# Substitutions in a minibinder against a MarR family regulator

The starting design is an 80-residue minibinder that rests two helices against a MarR family transcriptional regulator from Methanomicrobia, possibly a single domain of that protein.

Target sequence: MNEEETPIQWIEDIDKIAALISFTYRSVQKHFAKELAPYHIGWGHFSILMSLYCQEGRSQDSLAQSRGFDKTMIAKSILKLEKEGIVYRITDPEDKRIKRLYLTEKGRKLKPEMRKIGFEMNSLLLKGFDSDELPSAIEIVRKIALNAAQL

Starting binder sequence: SELSPAGKKLYNRVSFLVIHFGDKDALKDPEYRKKFDELFEELKEKVKDADEMSKEEQEKIAQEYLKKFLELLVEWYKKQ

This is the structural model for those sequences.
């Protein structure tokens, strides 16, 4: 009986959950860097776009909170998206300290391809799972993320 | 007419991914709902005898149909 090889076999210690998360993040980021290169954006920019496809007009602070960005990360990401002509900002008429993000026509036209890239990533990450496992697997990852949000 | 155990698991996994990570508005669109339903029925027939298939053959079918569902979803997005 032959032993099956896996790309993660060099990680021997199952109590190293942070190492597994780090490997997963780097692998996902590498994949997105490749898929998003034609659009001159990265994983963080993709994350912002996916939020805006759900709801435009969100404040810069709301986007940072919902996507786990600090102030520097969100500011740099938005500037890149503006430079690429994908988003624009409007100062809130009621509070000049608030910037709200909107999609340009170019940004809206990217939605089909961005949704495609996102769907493909989720399908790849869940390859080989039993259908009965899928809700539990997603919930487990969600709980880990919620704990990470408290750090 | 009933799916084999492996066929049921394969069908349910693909169905879960499409429903969970797809778009509910696409599934509610009358024109596209019919197209999605036809793909689901085609998949069901394709995996009917999945117990007689290798794991590699099963996964190849899953990837084939996820690609078909994705192409239909992208088509719907472009028409919005």
């Amino acid at each position: 009986m032959n032993e099956e090889e896996t790309p993660i076999q060099w990680i021997e210690d199952i109590d190293k959950i942070a190492a597994l998360i780090s490997f997963t993040y780097r692998s996902v980021q590498k994949h997105f860097a490749k898929e998003l290169a034609p659009y001159h954006i990265g994983w963080g920019h993709f994350s912002i776009l996916m939020s805006l496809y759900c709801q435009e007009g969100r404040s810069q602070d709301s986007l940072a909170q919902s996507r786990g960005f600090d102030k520097t990360m969100i500011a740099k990401s938005i500037l890149k998206l503006e430079k690429e002509g994908i988003v624009y900002r409007i100062t809130d008429p009621e509070d000049k300290r608030i910037k709200r993000l909107y999609l340009t026509e170019k940004g809206r036209k990217l939605k089909p391809e961005m949704r495609k890239i996102g769907f493909e990533m989720n399908s790849l990450l869940l390859k080989g799972f039993d259908s009965d496992e899928l809700p539990s697997a997603i919930e487990i990852v969600r709980k880990i993320a919620l704990n990470a949000a408290q750090l | 007419s009933e799916l084999s155990p492996a066929g049921k698991k394969l069908y349910n996994r693909v169905s879960f991914l499409v429903i969970h990570f797809g778009d509910k508005d696409a599934l509610k669109d009358p024109e596209y709902r019919k197209k999605f339903d036809e793909l689901f029925e085609e998949l069901k027939e394709k995996v009917k005898d999945a117990d007689e298939m290798s794991k590699e053959e099963q996964e190849k079918i899953a990837q084939e149909y996820l690609k078909k569902f994705l192409e239909l979803l992208v088509e719907w997005y472009k028409k919005q």

Binder helix 1 lays F16, L17, H20 and F21 on a largely hydrophobic target surface that includes F119, L126, L134 and I138. Helix 4 runs from the target's K127 past F119 to K116 and P112. All structures here are computer models, and their effects on binding are predicted rather than measured.

## Trial 1: R13K

Q: Binder R13, in helix 1, touches target S131 and hydrogen-bonds to the backbone of F129. What does lysine do here?

A: It is predicted to improve binding, so R13K is carried forward. K13 keeps both contacts and adds packing on F129, while binder E59 gains a hydrogen bond to the backbone of target G128. The slimmer cation may fit this loop more easily.

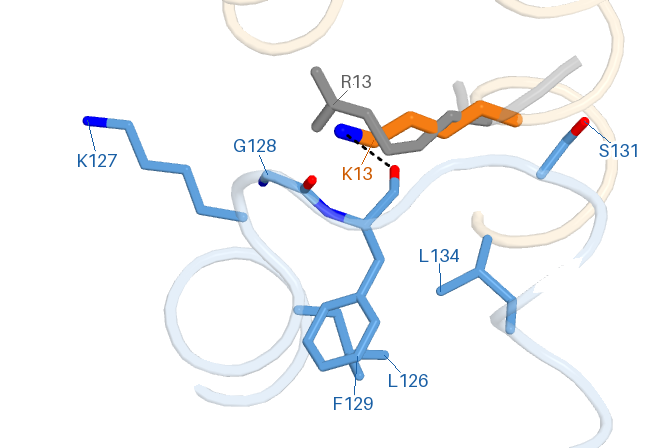
R13K near target F129 and S131, with the old side chain gray, the new one orange and target residues blue, as in all close-ups. These views use one predicted model apiece and draw its polar contacts as dashes; the text follows the consensus of the predictions, so the two can differ.

## Trial 2: K9H/D23N

Q: Binder K9 in helix 1 grazes target S131, and D23 in a loop grazes K111 and R115. What follows from replacing both charges?

A: The pair is predicted to impair binding and is dropped. The complex cannot be modelled reliably, so contacts offer no explanation.

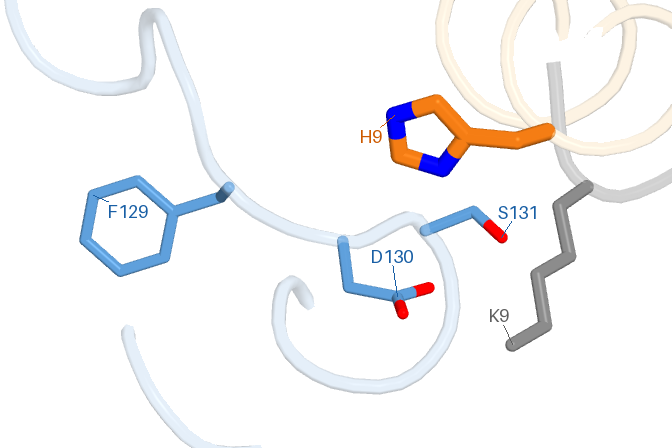
K9H beside target F129, D130 and S131.

## Trial 3: L17M/L70M

Q: Binder L17 in helix 1 rests on target L126 and L134, and L70 in helix 4 on K116, F119 and E120. How do two methionines fare?

A: Together they are predicted to improve binding, and both stay. M17 extends its reach to target S123, while M70 keeps leucine's partners. Flexible, unbranched chains may follow this surface better, though neither substitution can be credited alone.

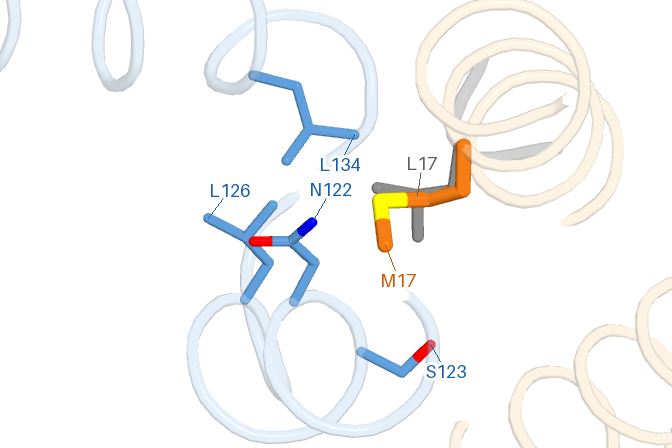
L17M among target N122, S123, L126 and L134.

## Trial 4: H20Y/Y77L

Q: Binder H20 in helix 1 contacts target I138. Y77 in helix 4 lies against K111, P112 and R115, hydrogen-bonding to the last. What happens with tyrosine at 20 and leucine at 77?

A: This combination is predicted to improve binding and becomes the best design so far. Y20 retains I138 and hydrogen-bonds to target R142. L77 gives up its hydrogen bond but keeps the packing, suggesting that nonpolar contact may suffice there.

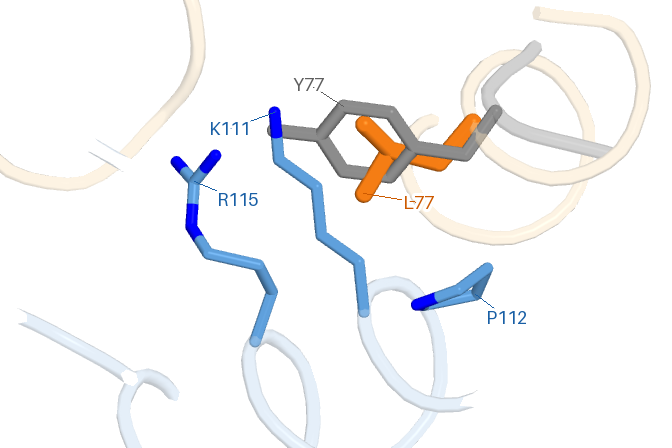
Y77L against target K111, P112 and R115.

## Trial 5: L66E/L73I

Q: In helix 4, binder L66 packs on target F119, while L73 only brushes R115. What do glutamate and isoleucine bring?

A: The substitutions are predicted to improve binding, and both are kept. E66 still meets F119 and hydrogen-bonds to target S123, as binder Q63 now does too. I73 makes no lasting contact. Binder M17 gains target N122, and K13 trades F129 for L134. Glutamate plausibly suits this spot by offering a nonpolar stem and a polar tip, although it is not tested alone.

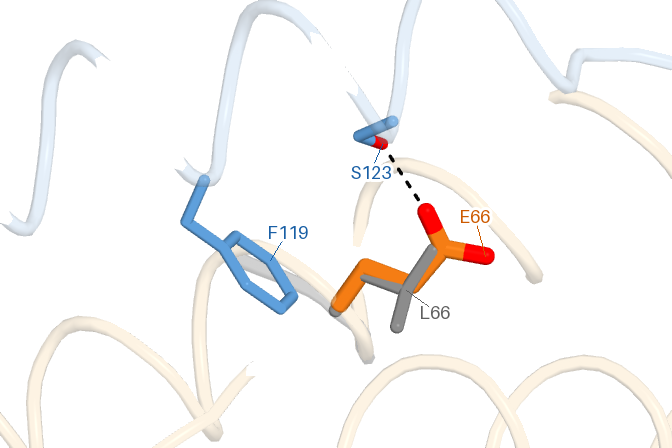
L66E beside target F119 and S123.

## Trial 6: D23K/V74D

Q: In the best design so far, binder D23 forms a salt bridge with target R115, and V74 in helix 4 touches K116. How do lysine at 23 and aspartate at 74 compare?

A: They are predicted to impair binding severely and are discarded. K23 merely lies against R115, and D74 shifts to P112. Binder K78 loses a salt bridge with target E113, and Q63 its bond to S123. Like charges meeting at R115 and an acid replacing a nonpolar contact could both contribute.

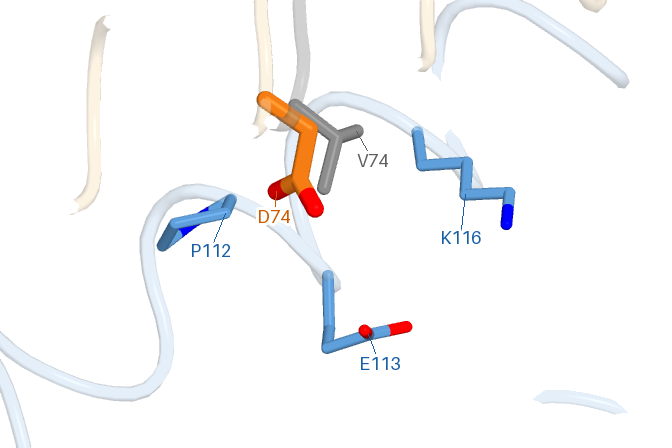
V74D near target P112, E113 and K116.

## Trial 7: F21L

Q: Binder F21, in helix 1, sits against target F119, N122 and L126. What is the effect of a smaller hydrophobe?

A: Leucine is predicted to impair binding, so F21 remains. L21 touches F119, N122 and S123 but misses L126, which binder Y20 picks up. The M17 contact with N122 and the Q63 bond also disappear. The broad ring probably fills this space more completely.

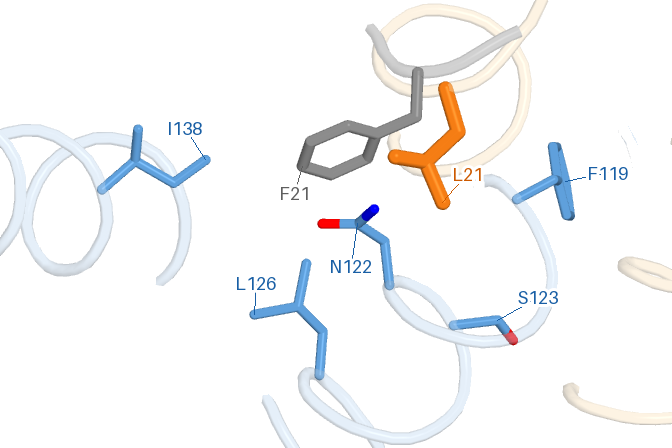
F21L among target F119, N122, S123 and L126.

## Trial 8: N12S/E66R

Q: Binder N12 in helix 1 skims target S131, while E66 touches F119 and bonds to S123. What comes of serine and arginine in their places?

A: The pair is predicted to impair binding greatly and is rejected. S12 stays marginal, and R66 keeps both partners and the hydrogen bond. Binder Q63 loses its bond, and K13 shifts from the target's L126 backbone to that of F129. These changes hardly explain the size of the loss, but an added cation may be unwelcome on this lysine-rich face.

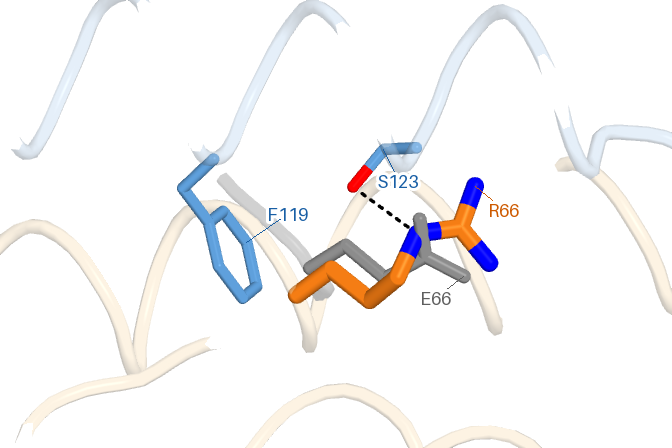
E66R beside target F119 and S123.

## Trial 9: M17S

Q: Binder M17 now spans target N122, S123 and L126. How does a small polar residue do here?

A: Serine is predicted to impair binding, and methionine stays. S17 loses all three partners and only grazes F119, probably leaving a gap in the interface.

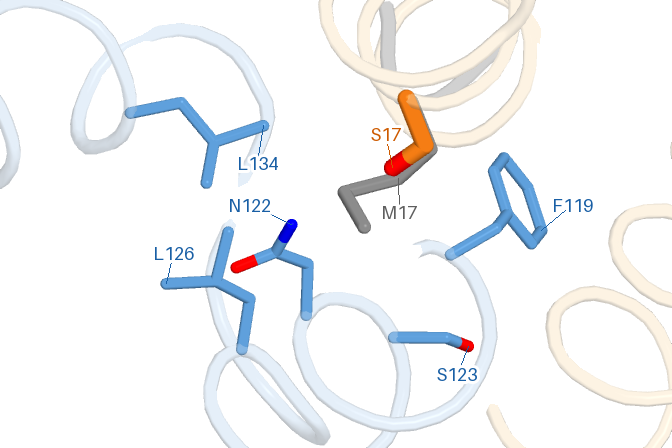
M17S facing target F119, N122, S123 and L126.

## Trial 10: N12L/M17W

Q: Binder N12 hardly reaches target S131, whereas M17 lies on N122, S123 and L126. What do larger hydrophobes at both positions do?

A: They are predicted to impair binding sharply, so neither is kept. L12 remains peripheral. W17 contacts F119 and S123 but not L126, and binder F21 loses F119. The rigid ring may crowd its neighbour, though N12L could share the cost.

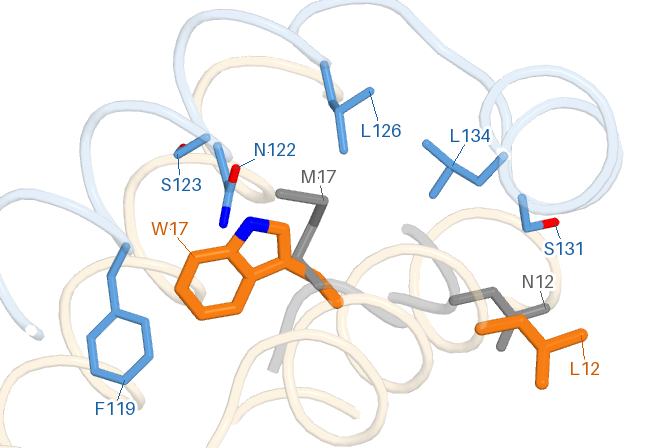
M17W and N12L with target F119, S123, L126 and S131.

## Trial 11: E59D/L77M

Q: In helix 4, binder E59 touches target K127 and bonds to the G128 backbone, while L77 rests on P112 and R115. What do aspartate and methionine change?

A: Predicted binding is about the same, and the best design so far stands. M77 keeps leucine's partners. D59 retains K127 but loses the G128 bond, which binder K55 now makes, perhaps compensating. Q63's bond to target S123 also goes, so it seems dispensable.

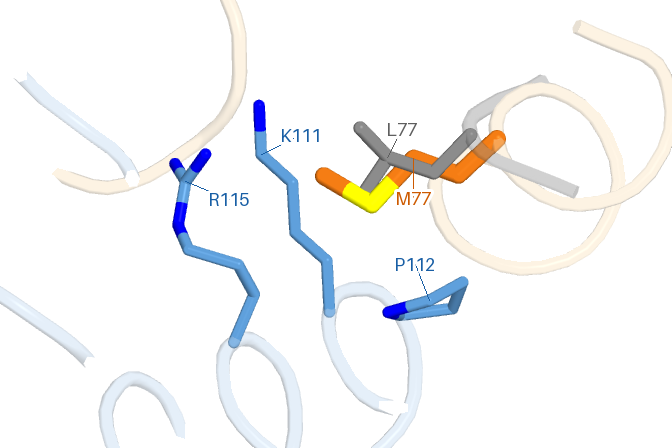
L77M against target K111, P112 and R115.

## Trial 12: F21E/D23E

Q: Binder F21 covers target F119, N122 and L126, and D23 pairs with R115. What happens when both become glutamate?

A: The change is predicted to impair binding and is dropped. E23 preserves the salt bridge. E21 hydrogen-bonds to N122 and, through its backbone, to R115, but loses L126, while binder E66 leaves F119. Polar bonds seem a poor exchange for aromatic packing.

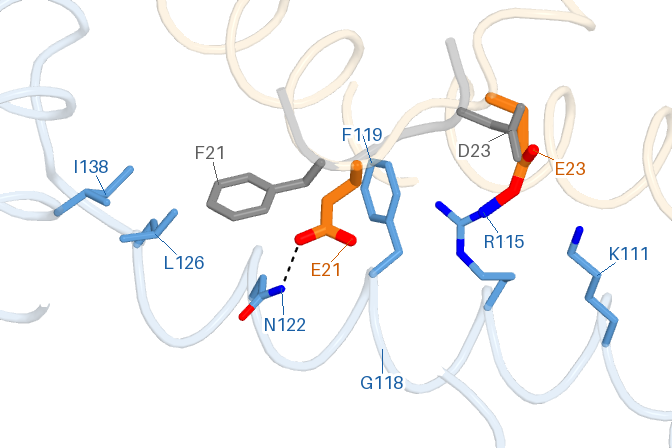
F21E and D23E near target R115, F119, N122 and L126.

## Trial 13: K78W

Q: Binder K78, in helix 4, touches target P112 and forms a salt bridge with E113. How does tryptophan compare?

A: Binding is predicted to stay essentially level, so lysine remains. W78 keeps P112 without the salt bridge. That charge pair, at the interface's edge, may contribute little.

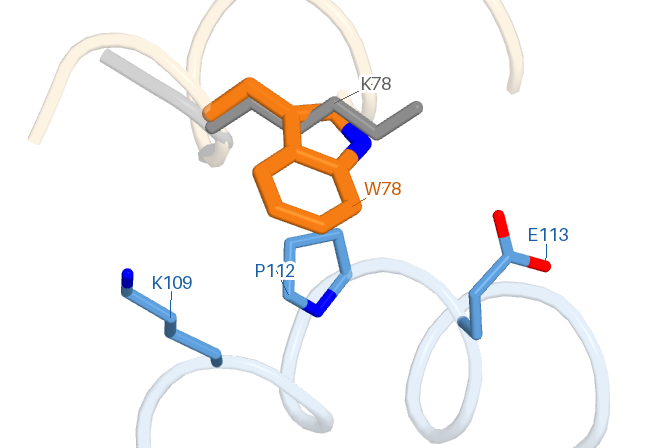
K78W near target K109, P112 and E113.

## Trial 14: E59Y

Q: Binder E59 lies on target K127 and bonds to the G128 backbone. What does an aromatic residue do here?

A: It makes little predicted difference to binding, and E59 stays. Y59 packs against both residues without the hydrogen bond, suggesting that this loop accepts either kind of contact.

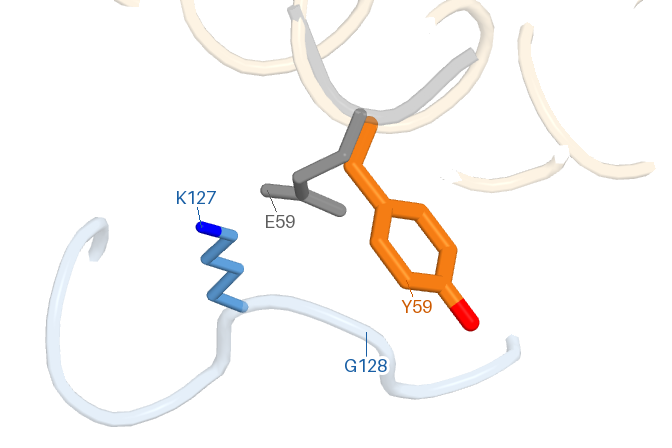
E59Y beside target K127 and G128.

## Trial 15: M17I/G22M

Q: Binder M17 contacts target N122, S123 and L126, and G22 in helix 1 makes a backbone hydrogen bond to R115. How do isoleucine and methionine fare?

A: These substitutions are predicted to impair binding and are set aside. I17 meets F119 and L126 but loses N122 and S123, and M22 only brushes R115. Shorter reach at 17 or the loss of glycine's backbone freedom could be responsible.

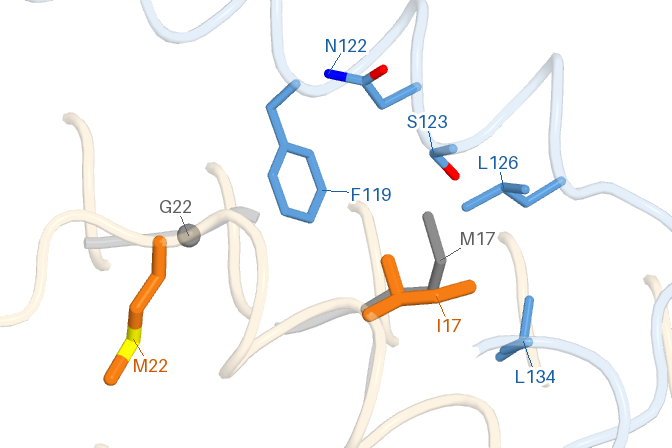
M17I and G22M, with target F119, N122, S123 and L126.

## Trial 16: F21P/D23E

Q: Binder F21 packs on target F119, N122 and L126, while D23 bridges to R115. What results from proline and glutamate?

A: The pair is predicted to impair binding and is not kept. E23 bridges to both K111 and R115, but P21 has no stable contact. Binder Y20 moves from target I138 to F119, and F16 loses P135. Proline probably disturbs helix 1 as well as removing the ring.

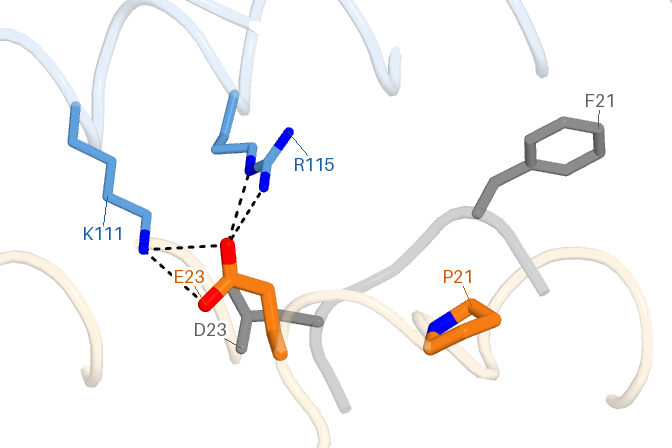
F21P and D23E near target K111 and R115, with the old binder laid onto the new pose.

## Trial 17: D23N/E59K

Q: Binder D23 pairs with target R115, and E59 contacts K127 and G128. What follows from replacing both acids?

A: This is predicted to impair binding, so both acids remain. N23 loses the salt bridge, and K59 touches only G128. Since position 59 tolerates tyrosine, the likelier causes are the missing bridge or repulsion between K59 and target K127.

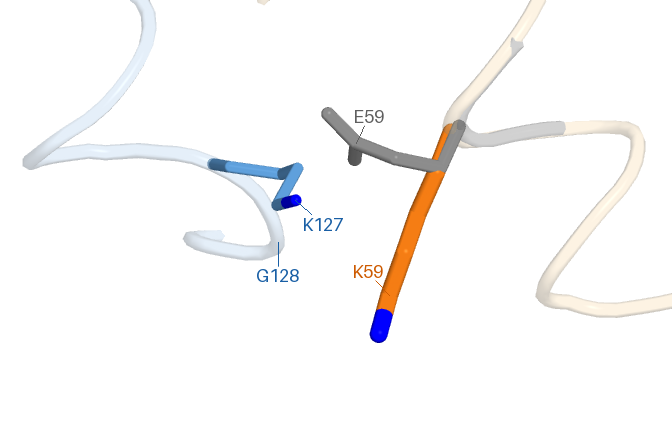
E59K beside target K127 and G128.

## What the target wants from a binder

The best design overall comes from trial 5 and carries R13K/L17M/H20Y/L66E/L70M/L73I/Y77L. It has a confidently modelled interface and is predicted to bind far better than the starting design.

Final binder sequence: SELSPAGKKLYNKVSFMVIYFGDKDALKDPEYRKKFDELFEELKEKVKDADEMSKEEQEKIAQEYEKKFMELIVEWLKKQ

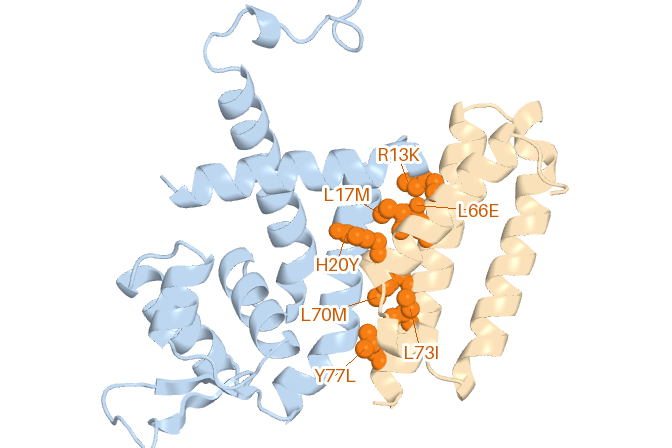
The final complex, with the target pale blue, the binder pale orange and side chains that differ from the start as orange spheres.

The predictions favor a well-filled hydrophobic centre: phenylalanine at binder position 21 and flexible methionine at 17, covering the target from F119 to L126. Binder F16 and Y20 extend this packing to target L134, P135 and I138, and lysine suits position 13 alongside. On helix 4, the favored design sets nonpolar M70, V74 and L77 against the target's P112 to F119 stretch, with E66 bonding to S123. Binder G22 and D23 engage target R115. Support for many of these choices comes only from paired substitutions, and F16 is never varied.

Binder positions 59, 77 and 78 appear more tolerant. The predictions argue against shrinking the side chains at 17 or 21 and, less certainly, against tryptophan or isoleucine at 17, a side chain at 22, an acid at 74, or positive charge at 23, 59 or 66.